# Substitutions in a minibinder modelled against yeast YML108W

The starting design was an 87-residue minibinder that laid its four-stranded sheet and N-terminal loop against YML108W, an uncharacterized protein from Saccharomyces cerevisiae. All structures and outcomes described here were computed rather than measured, and real binding may differ.

Target sequence: SKSNTYRMLVLLEDDTKINKEDEKFLKGKPGKMHEFVDELILPFNVDELDELNTWFDKFDAEICIPNEGHIKYEISSDGLIVLMLDKEIEEVVEKVKKFVEENN

Starting design: LRIYESEVVPPDDILEALEEAMDEIREEGGSFRLLIIARAKDGEAKVWEIDADPDDDEEEIEEALDAVLEEAEKRGEIEATLFRYEQ

In silico complex, binder last:
């Protein structure tokens, strides 16, 4: 089982296609259904906080800061990381996958 | 680095977990986000989120959950995670 390692869900937010049913139920956030791109397995366990911090410091510098305003992520205590990219920077998905591969 | 408190929620318990989370945020403040992931047999997945704060009408949030679960069950196996945020 891989339940003790971090996994990253890579999602694209596409605000050009609004689902009115979701908008009604999701309280002012149009298009609450996200386009799933991939799930990436990270190379450290949920209890390896020093490794998590070091990994994300580099990820922030190489990926997030250059795309400031277009990338959001949230890290859960259960090892789920939700990474949301704006559709307009969809090409950055390949950079994320490459980063994960190279920093394994 | 912020790591948010979270809970993996078994599919049969999602409504109960949402009700408990609503009670907690109304009593203690803060907010929650419920992520629902449905994976089809071909590996394709869809993700929905339901956000709530203490002022939200619980009946409306539960209606949103029902709609999301109906759609998610059509797509495949459901996984749910609830994030809790401080006020």
């Amino acid at each position: 089982s891989k339940s003790n390692t971090y996994r990253m869900l890579v999602l694209l937010e596409d605000d050009t296609k609004i689902n009115k049913e979701d908008e009604k139920f999701l309280k002012g956030k149009p298009g609450k259904m996200h386009e799933f791109v991939d799930e990436l397995i990270l190379p450290f366990n949920v209890d390896e906080l020093d490794e998590l911090n070091t990994w994300f410091d580099k990820f922030d510098a190489e990926i997030c800061i250059p795309n400031e305003g277009h990338i959001k992520y949230e890290i859960s205590s259960d090892g789920l990381i939700v990474l949301m990219l704006d559709k307009e920077i969809e090409e950055v998905v390949e950079k994320v996958k490459k980063f994960v591969e190279e920093n394994n | 680095l912020r790591i948010y408190e979270s809970e993996v929620v078994p599919p049969d318990d999602i409504l109960e977990a949402l009700e408990e989370a609503m009670d907690e945020i109304r009593e203690e403040g803060g907010s929650f986000r419920l992520l629902i992931i449905a994976r089809a047999k071909d590996g394709e997945a869809k993700v929905w989120e339901i956000d709530a704060d203490p002022d939200d009408d619980e009946e409306e949030i539960e209606e949103a959950l029902d709609a999301v679960l109906e759609e998610a069950e059509k797509r495949g196996e459901i996984e749910a995670t609830l994030f809790r945020y401080e006020q």

In the binder's N-terminal loop, L1 rested against a target helix at L52, N53 and F56, while Y4 paired its backbone with target I75 and S77. Across the sheet, binder I37, V47 and F83 covered target L9, L11 and L80, respectively. Binder R33, R39 and E79 formed salt bridges with target E74, E39 and R7. Each candidate was made from, and compared with, the best design so far, termed the template.

## E5->S + E16->D + K46->G + I78->V

Compared with the template, these substitutions produced roughly equivalent predicted binding. Glycine at position 46, in the third strand, gave up the lysine's packing against target M33, suggesting that this contact was dispensable. The other sites had little or no contact with the target. The starting design remained the template.

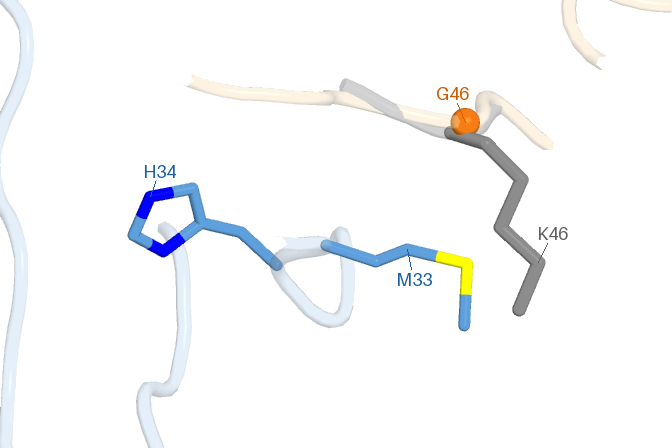
K46->G beside target M33 and H34, with the old side chain in gray, the new one in orange and target residues in blue. These views use one predicted model apiece and draw its polar contacts as dashes; the text goes by what most predictions agree on, which may be fewer bonds.

## R2->S + S6->A + I78->T + F83->K

This change was about neutral for modelled binding and was not kept. Alanine removed the hydroxyl through which binder S6 had bonded to target S76 and D78, and K83 lay against target E74 instead of S76 and L80. The binder shifted, and new backbone bonds from A6 to target I75 and S76 may have offset the losses.

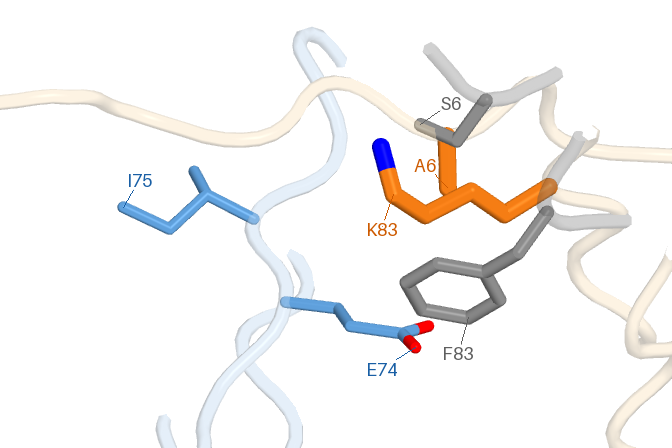
S6->A and F83->K near target E74 and I75, with the old binder laid onto the new pose.

## L1->R

In a word, the prediction for L1->R was better. Arginine kept the leucine's packing against target F56 and I75, while adding hydrogen bonds to N53 and Y73 and salt bridges to D57 and D60. Its long aliphatic stem and charged tip probably suited a hydrophobic patch bordered by acids. This candidate became the template.

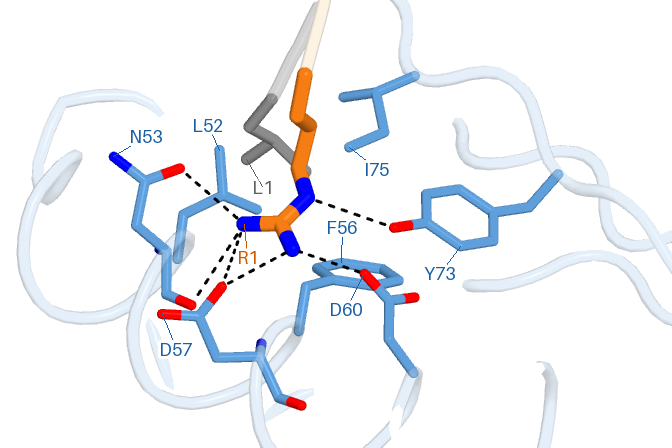
L1->R among target N53, F56, D57, D60, Y73 and I75.

## V8->E

Where V8->E was made, predicted affinity slipped. The first-strand valine had rested against target D78. Glutamate gained a salt bridge to target R7 but brought a negative charge close to D78, and that repulsion, together with hydrogen bonds lost at binder S6 and E7, may have outweighed the gain.

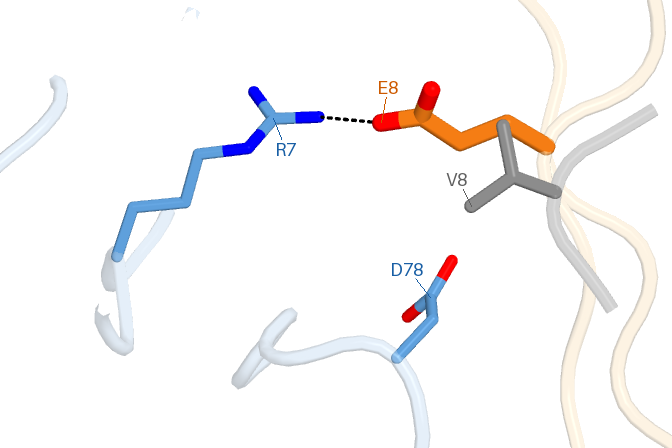
V8->E beside target R7 and D78.

## R1->L + E19->A + E28->N + R75->F

These substitutions produced looser predicted binding than the template. Leucine at position 1 surrendered the salt bridges to target D57 and D60, and the binder moved, drawing its I3 away from target L52, S76 and S77. The three helical sites made no lasting target contact, although their share in the decline could not be separated.

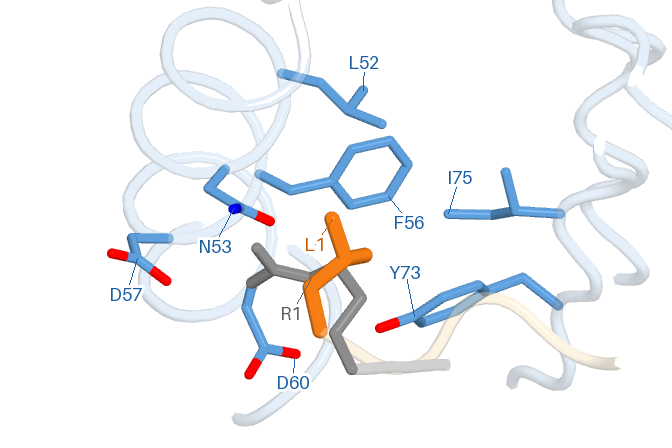
R1->L among target L52, N53, F56, D57 and D60.

## E49->N

The E49->N change hurt modelled binding. In the third strand, asparagine retained the bonds to target K32 and H34 and added a backbone bond to G31, so local contacts did not explain the result. The cost may have arisen at the N-terminus, where binder R2 displaced R1 from target N53 and F56.

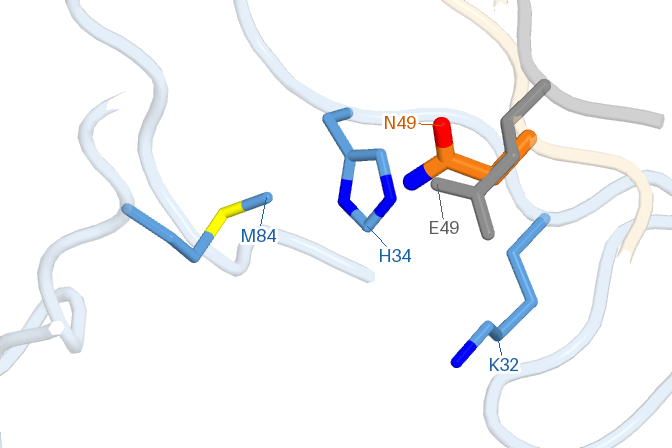
E49->N near target K32, H34 and M84.

## R1->L + I3->V

The predicted effect of this pair was best summarized as neutral, and the template stood. Leucine again lacked the arginine's polar contacts, while the smaller V3 lost target L52 but still touched I75, S76 and S77. Losing R1 was therefore tolerable here, perhaps because binder V8 and E49 gained backbone bonds to the target.

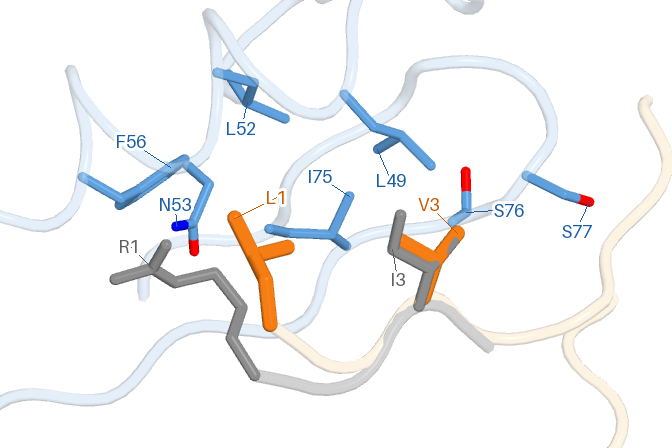
R1->L and I3->V near target L52, N53, F56, I75, S76 and S77.

## E49->N + P54->A + K74->A + F83->W

With these substitutions, predicted affinity climbed, and all four entered the template. In the fourth strand, F83 had touched only target S76, whereas tryptophan spread across E74, I75, S76, L80 and V82. Binder N49 added packing against target H34, and neither alanine engaged the target. The broad indole was the likeliest contributor, since E49->N alone had been unfavorable, but it was not tested separately.

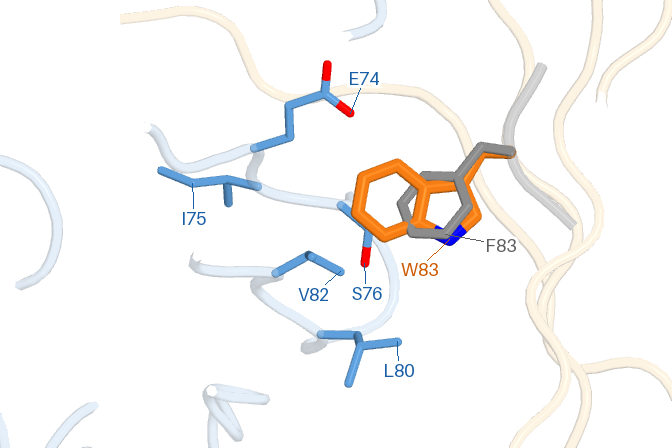
F83->W against target E74, I75, S76, L80 and V82.

## Y4->K + I50->V

Relative to the new template, this pair produced far looser predicted binding. K4 preserved the backbone pairing with target I75 and S77 but lost the tyrosine's packing against E74, and binder R1 ceded target N53 and F56 to its neighbor. Position 50 only grazed the target in either form, making the disturbed N-terminal loop the more plausible cause.

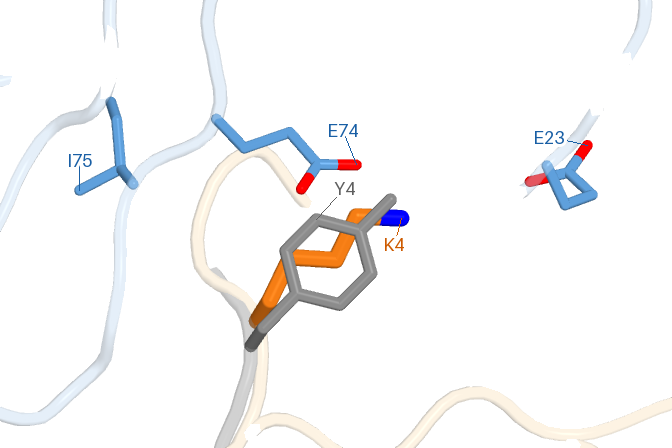
Y4->K near target E23, E74 and I75.

## R1->M + Y4->L + N49->Q + Y85->F

This change severely hurt predicted binding. It removed the charge that had paired with target D57 and D60, along with the Y4 ring and Y85 hydroxyl that the binder had presented to target E74. The candidate could not be placed reliably on the target, so its new contacts could not be interpreted.

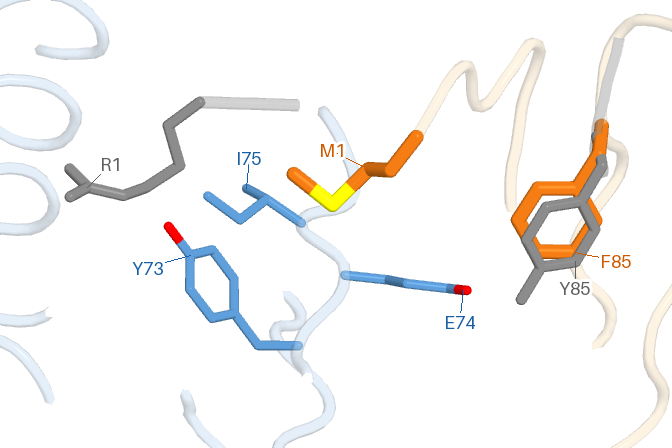
R1->M and Y85->F near target Y73, E74 and I75, with the old binder laid onto the new pose.

## I78->V + W83->F

The computed verdict on this pair was, in a word, worse. Phenylalanine reached target S76 and L80 but relinquished E74, I75 and V82. Because binder position 78 lay outside the interface, the result supported the inference that the larger ring covered this surface better.

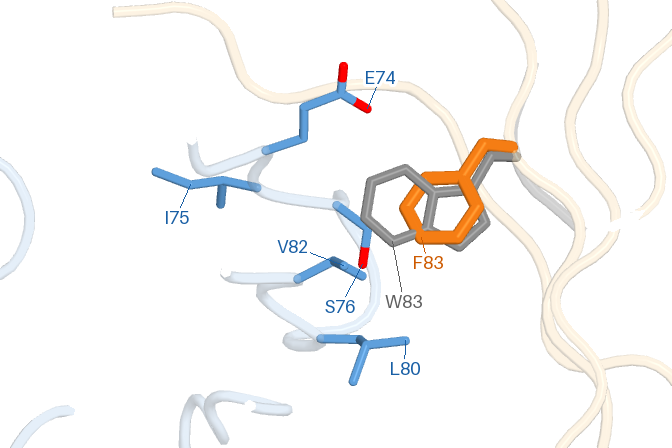
W83->F against target E74, I75, S76, L80 and V82.

## R2->G + N49->L

Where these substitutions were made, expected affinity fell. L49 retained backbone pairing and still lay against target H34, but could not form the side-chain hydrogen bond to it. Binder position 2 only brushed target I75, yet glycine may have loosened the loop, since the adjacent R1 lost its bonds to target N53 and Y73.

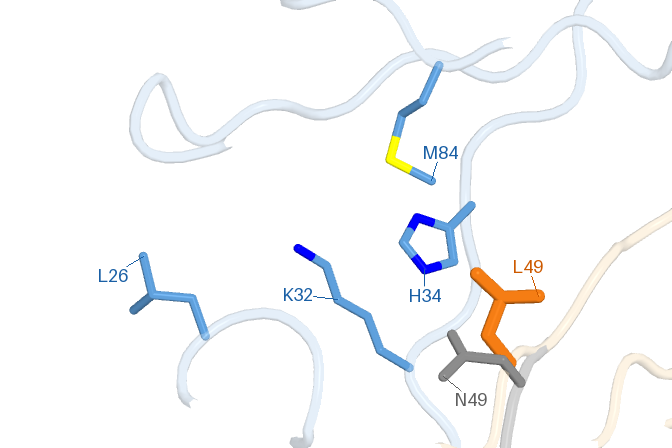
N49->L near target L26, K32, H34 and M84.

## K46->F + V68->T + E79->D + W83->I

This set produced looser modelled binding than the template. I83 held none of the tryptophan's contacts, F46 lost target M33, and the binder settled differently. D79 preserved the salt bridge to target R7, and T68 remained peripheral. A short, branched residue at position 83 probably could not span the surface that the indole had covered.

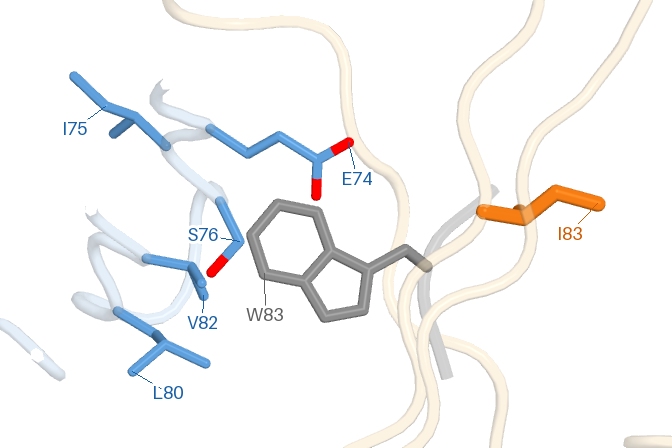
W83->I near target E74, I75, S76, L80 and V82.

## S6->A + R39->K + W83->F + Y85->F

The combined change greatly hurt predicted binding. A6 lost the serine's hydrogen bonds to target S76, S77 and D78, and K39 lost the salt bridge to target E39. F83 covered less surface, and F85 could not hydrogen-bond to target E74. Since S6->A had appeared in a neutral candidate, the damage may have been cumulative.

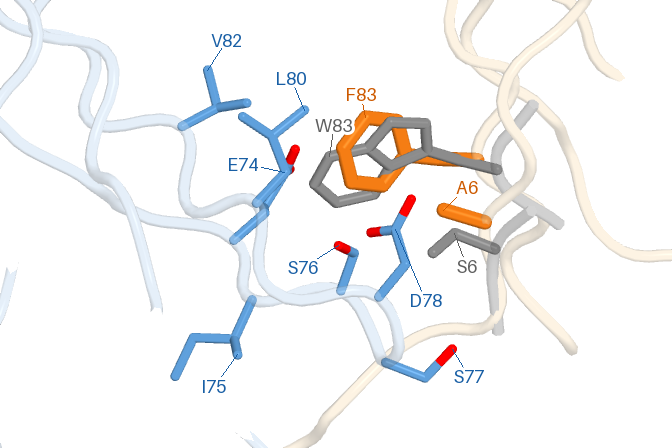
W83->F and S6->A near target E74, S76, S77, D78, L80 and V82.

## R1->Y + K46->M

Put in one word, the prediction for this pair was worse. Tyrosine packed broadly around target F56 and bonded to N53, but could not form the salt bridges to D57 and D60. M46 still touched target M33, leaving the lost charge at position 1 as the likelier explanation.

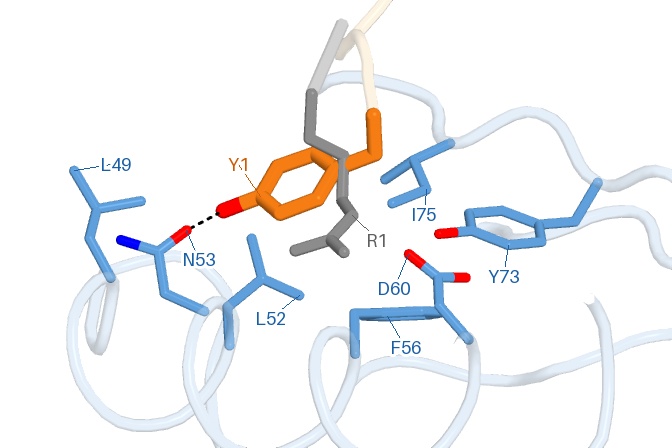
R1->Y among target L52, N53, F56, D60, Y73 and I75.

## E5->H + Y85->W

With this pair, predicted affinity was approximately preserved, and the template was retained. H5, like the glutamate, only skimmed target S77. W85 exchanged the tyrosine's contacts with target E74 for packing against K24, suggesting that this hydrogen bond was replaceable when other contacts formed.

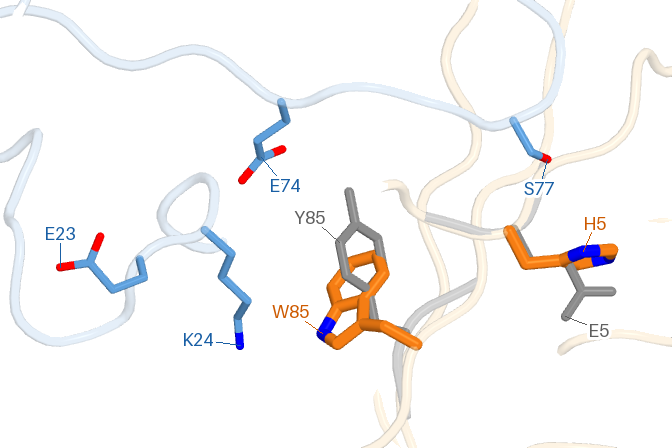
Y85->W and E5->H near target E23, K24, E74 and S77.

## D13->N + D56->Y

These loop substitutions produced tighter predicted binding than the template, and both were carried forward. Neither position steadily touched the target before or after, so direct contacts did not explain the gain. Binder I50 and E60 newly met target P30, which could reflect a subtle adjustment after the removal of two negative charges.

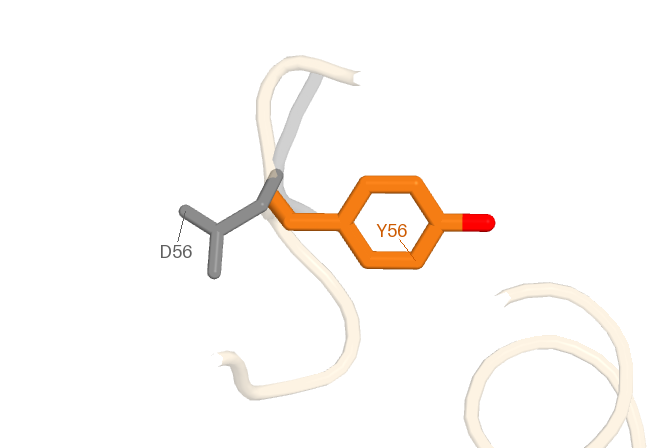
D56->Y, with no target residue close enough to be drawn.

## I3->Y + V47->F + N49->I + E77->D

This change hurt modelled binding. Y3 reached the target helix but left S76 and S77, and binder R1 lost its hold on target N53 and F56, possibly through crowding. F47 extended to target E35 and M84, whereas I49 lost the bonds to target K32 and H34. Binder D77 stayed outside the interface. The added aromatic packing apparently did not repay these losses.

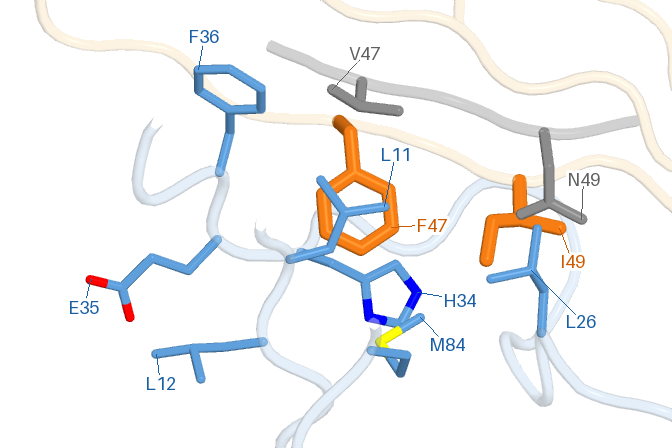
V47->F and N49->I near target L11, L26, H34, E35, F36 and M84.

## A45->S + N49->Q

The predicted outcome of this pair was, in short, worse. S45 added a backbone bond to target F36, and Q49 kept the asparagine's contacts while reaching the backbone of target L26. These gains did not account for the decline, although binder R33 lost contact with target L26, as did binder I50 with target P30.

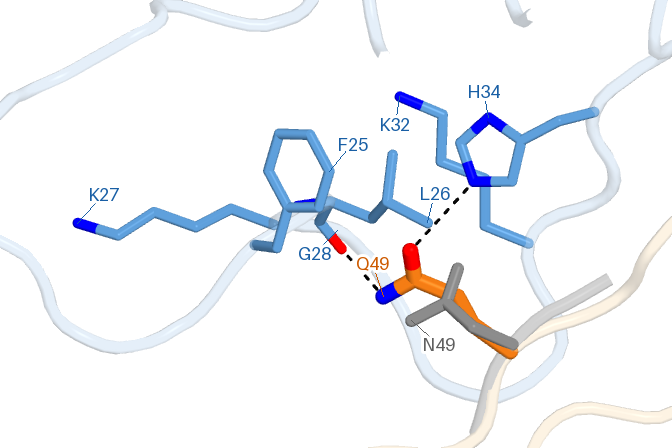
N49->Q near target F25, L26, K27, G28, K32 and H34.

## L1->R + D13->N + E49->N + P54->A + D56->Y + K74->A + F83->W

The best design overall carried these substitutions. Its predicted binding was far better than that of the starting design, and its interface was modelled with confidence.

Final design: RRIYESEVVPPDNILEALEEAMDEIREEGGSFRLLIIARAKDGEAKVWNIDADADYDEEEIEEALDAVLEEAEARGEIEATLWRYEQ

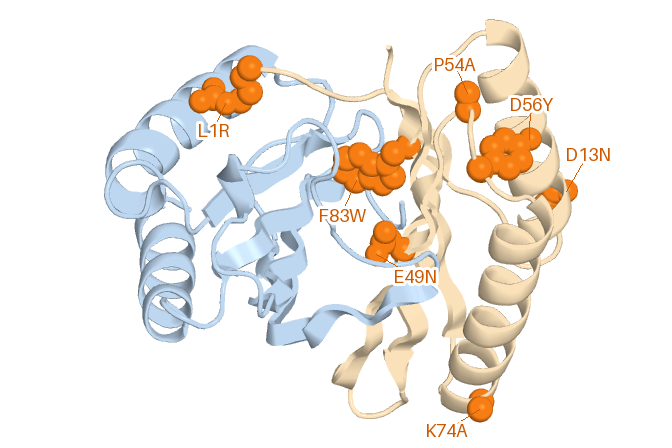
The final complex, with the target in pale blue, the binder in pale orange and side chains that differ from the start as orange spheres.

The predictions favored arginine at binder position 1, where it combined packing against target F56 and I75 with salt bridges to D57 and D60. This was the only gain isolated by a single substitution, although leucine was tolerated alongside I3->V. They also favored tryptophan at position 83, spanning the target strands around I75 and V82; every candidate that replaced it fared worse, always with other substitutions present.

The favored designs paired backbones with the target at two places: through binder Y4, whose ring also lay against target E74, and through binder V47 and position 49, along target G31 to H34. At position 49, asparagine was carried forward without being shown superior to glutamate, and candidates bearing leucine, isoleucine or glutamine all declined. Hydrophobic I37 and V47, the hydroxyls of S6 and Y85, and the salt bridges from R33, R39 and E79 supported the binder's interface, though their individual importance was not established. The predictions also preferred uncharged N13 and Y56 together over the original aspartates. They argued against an acid at binder position 8 beside target D78, against combinations that removed the ring at position 4 or added bulk at position 3, and against stripping several polar contacts at once.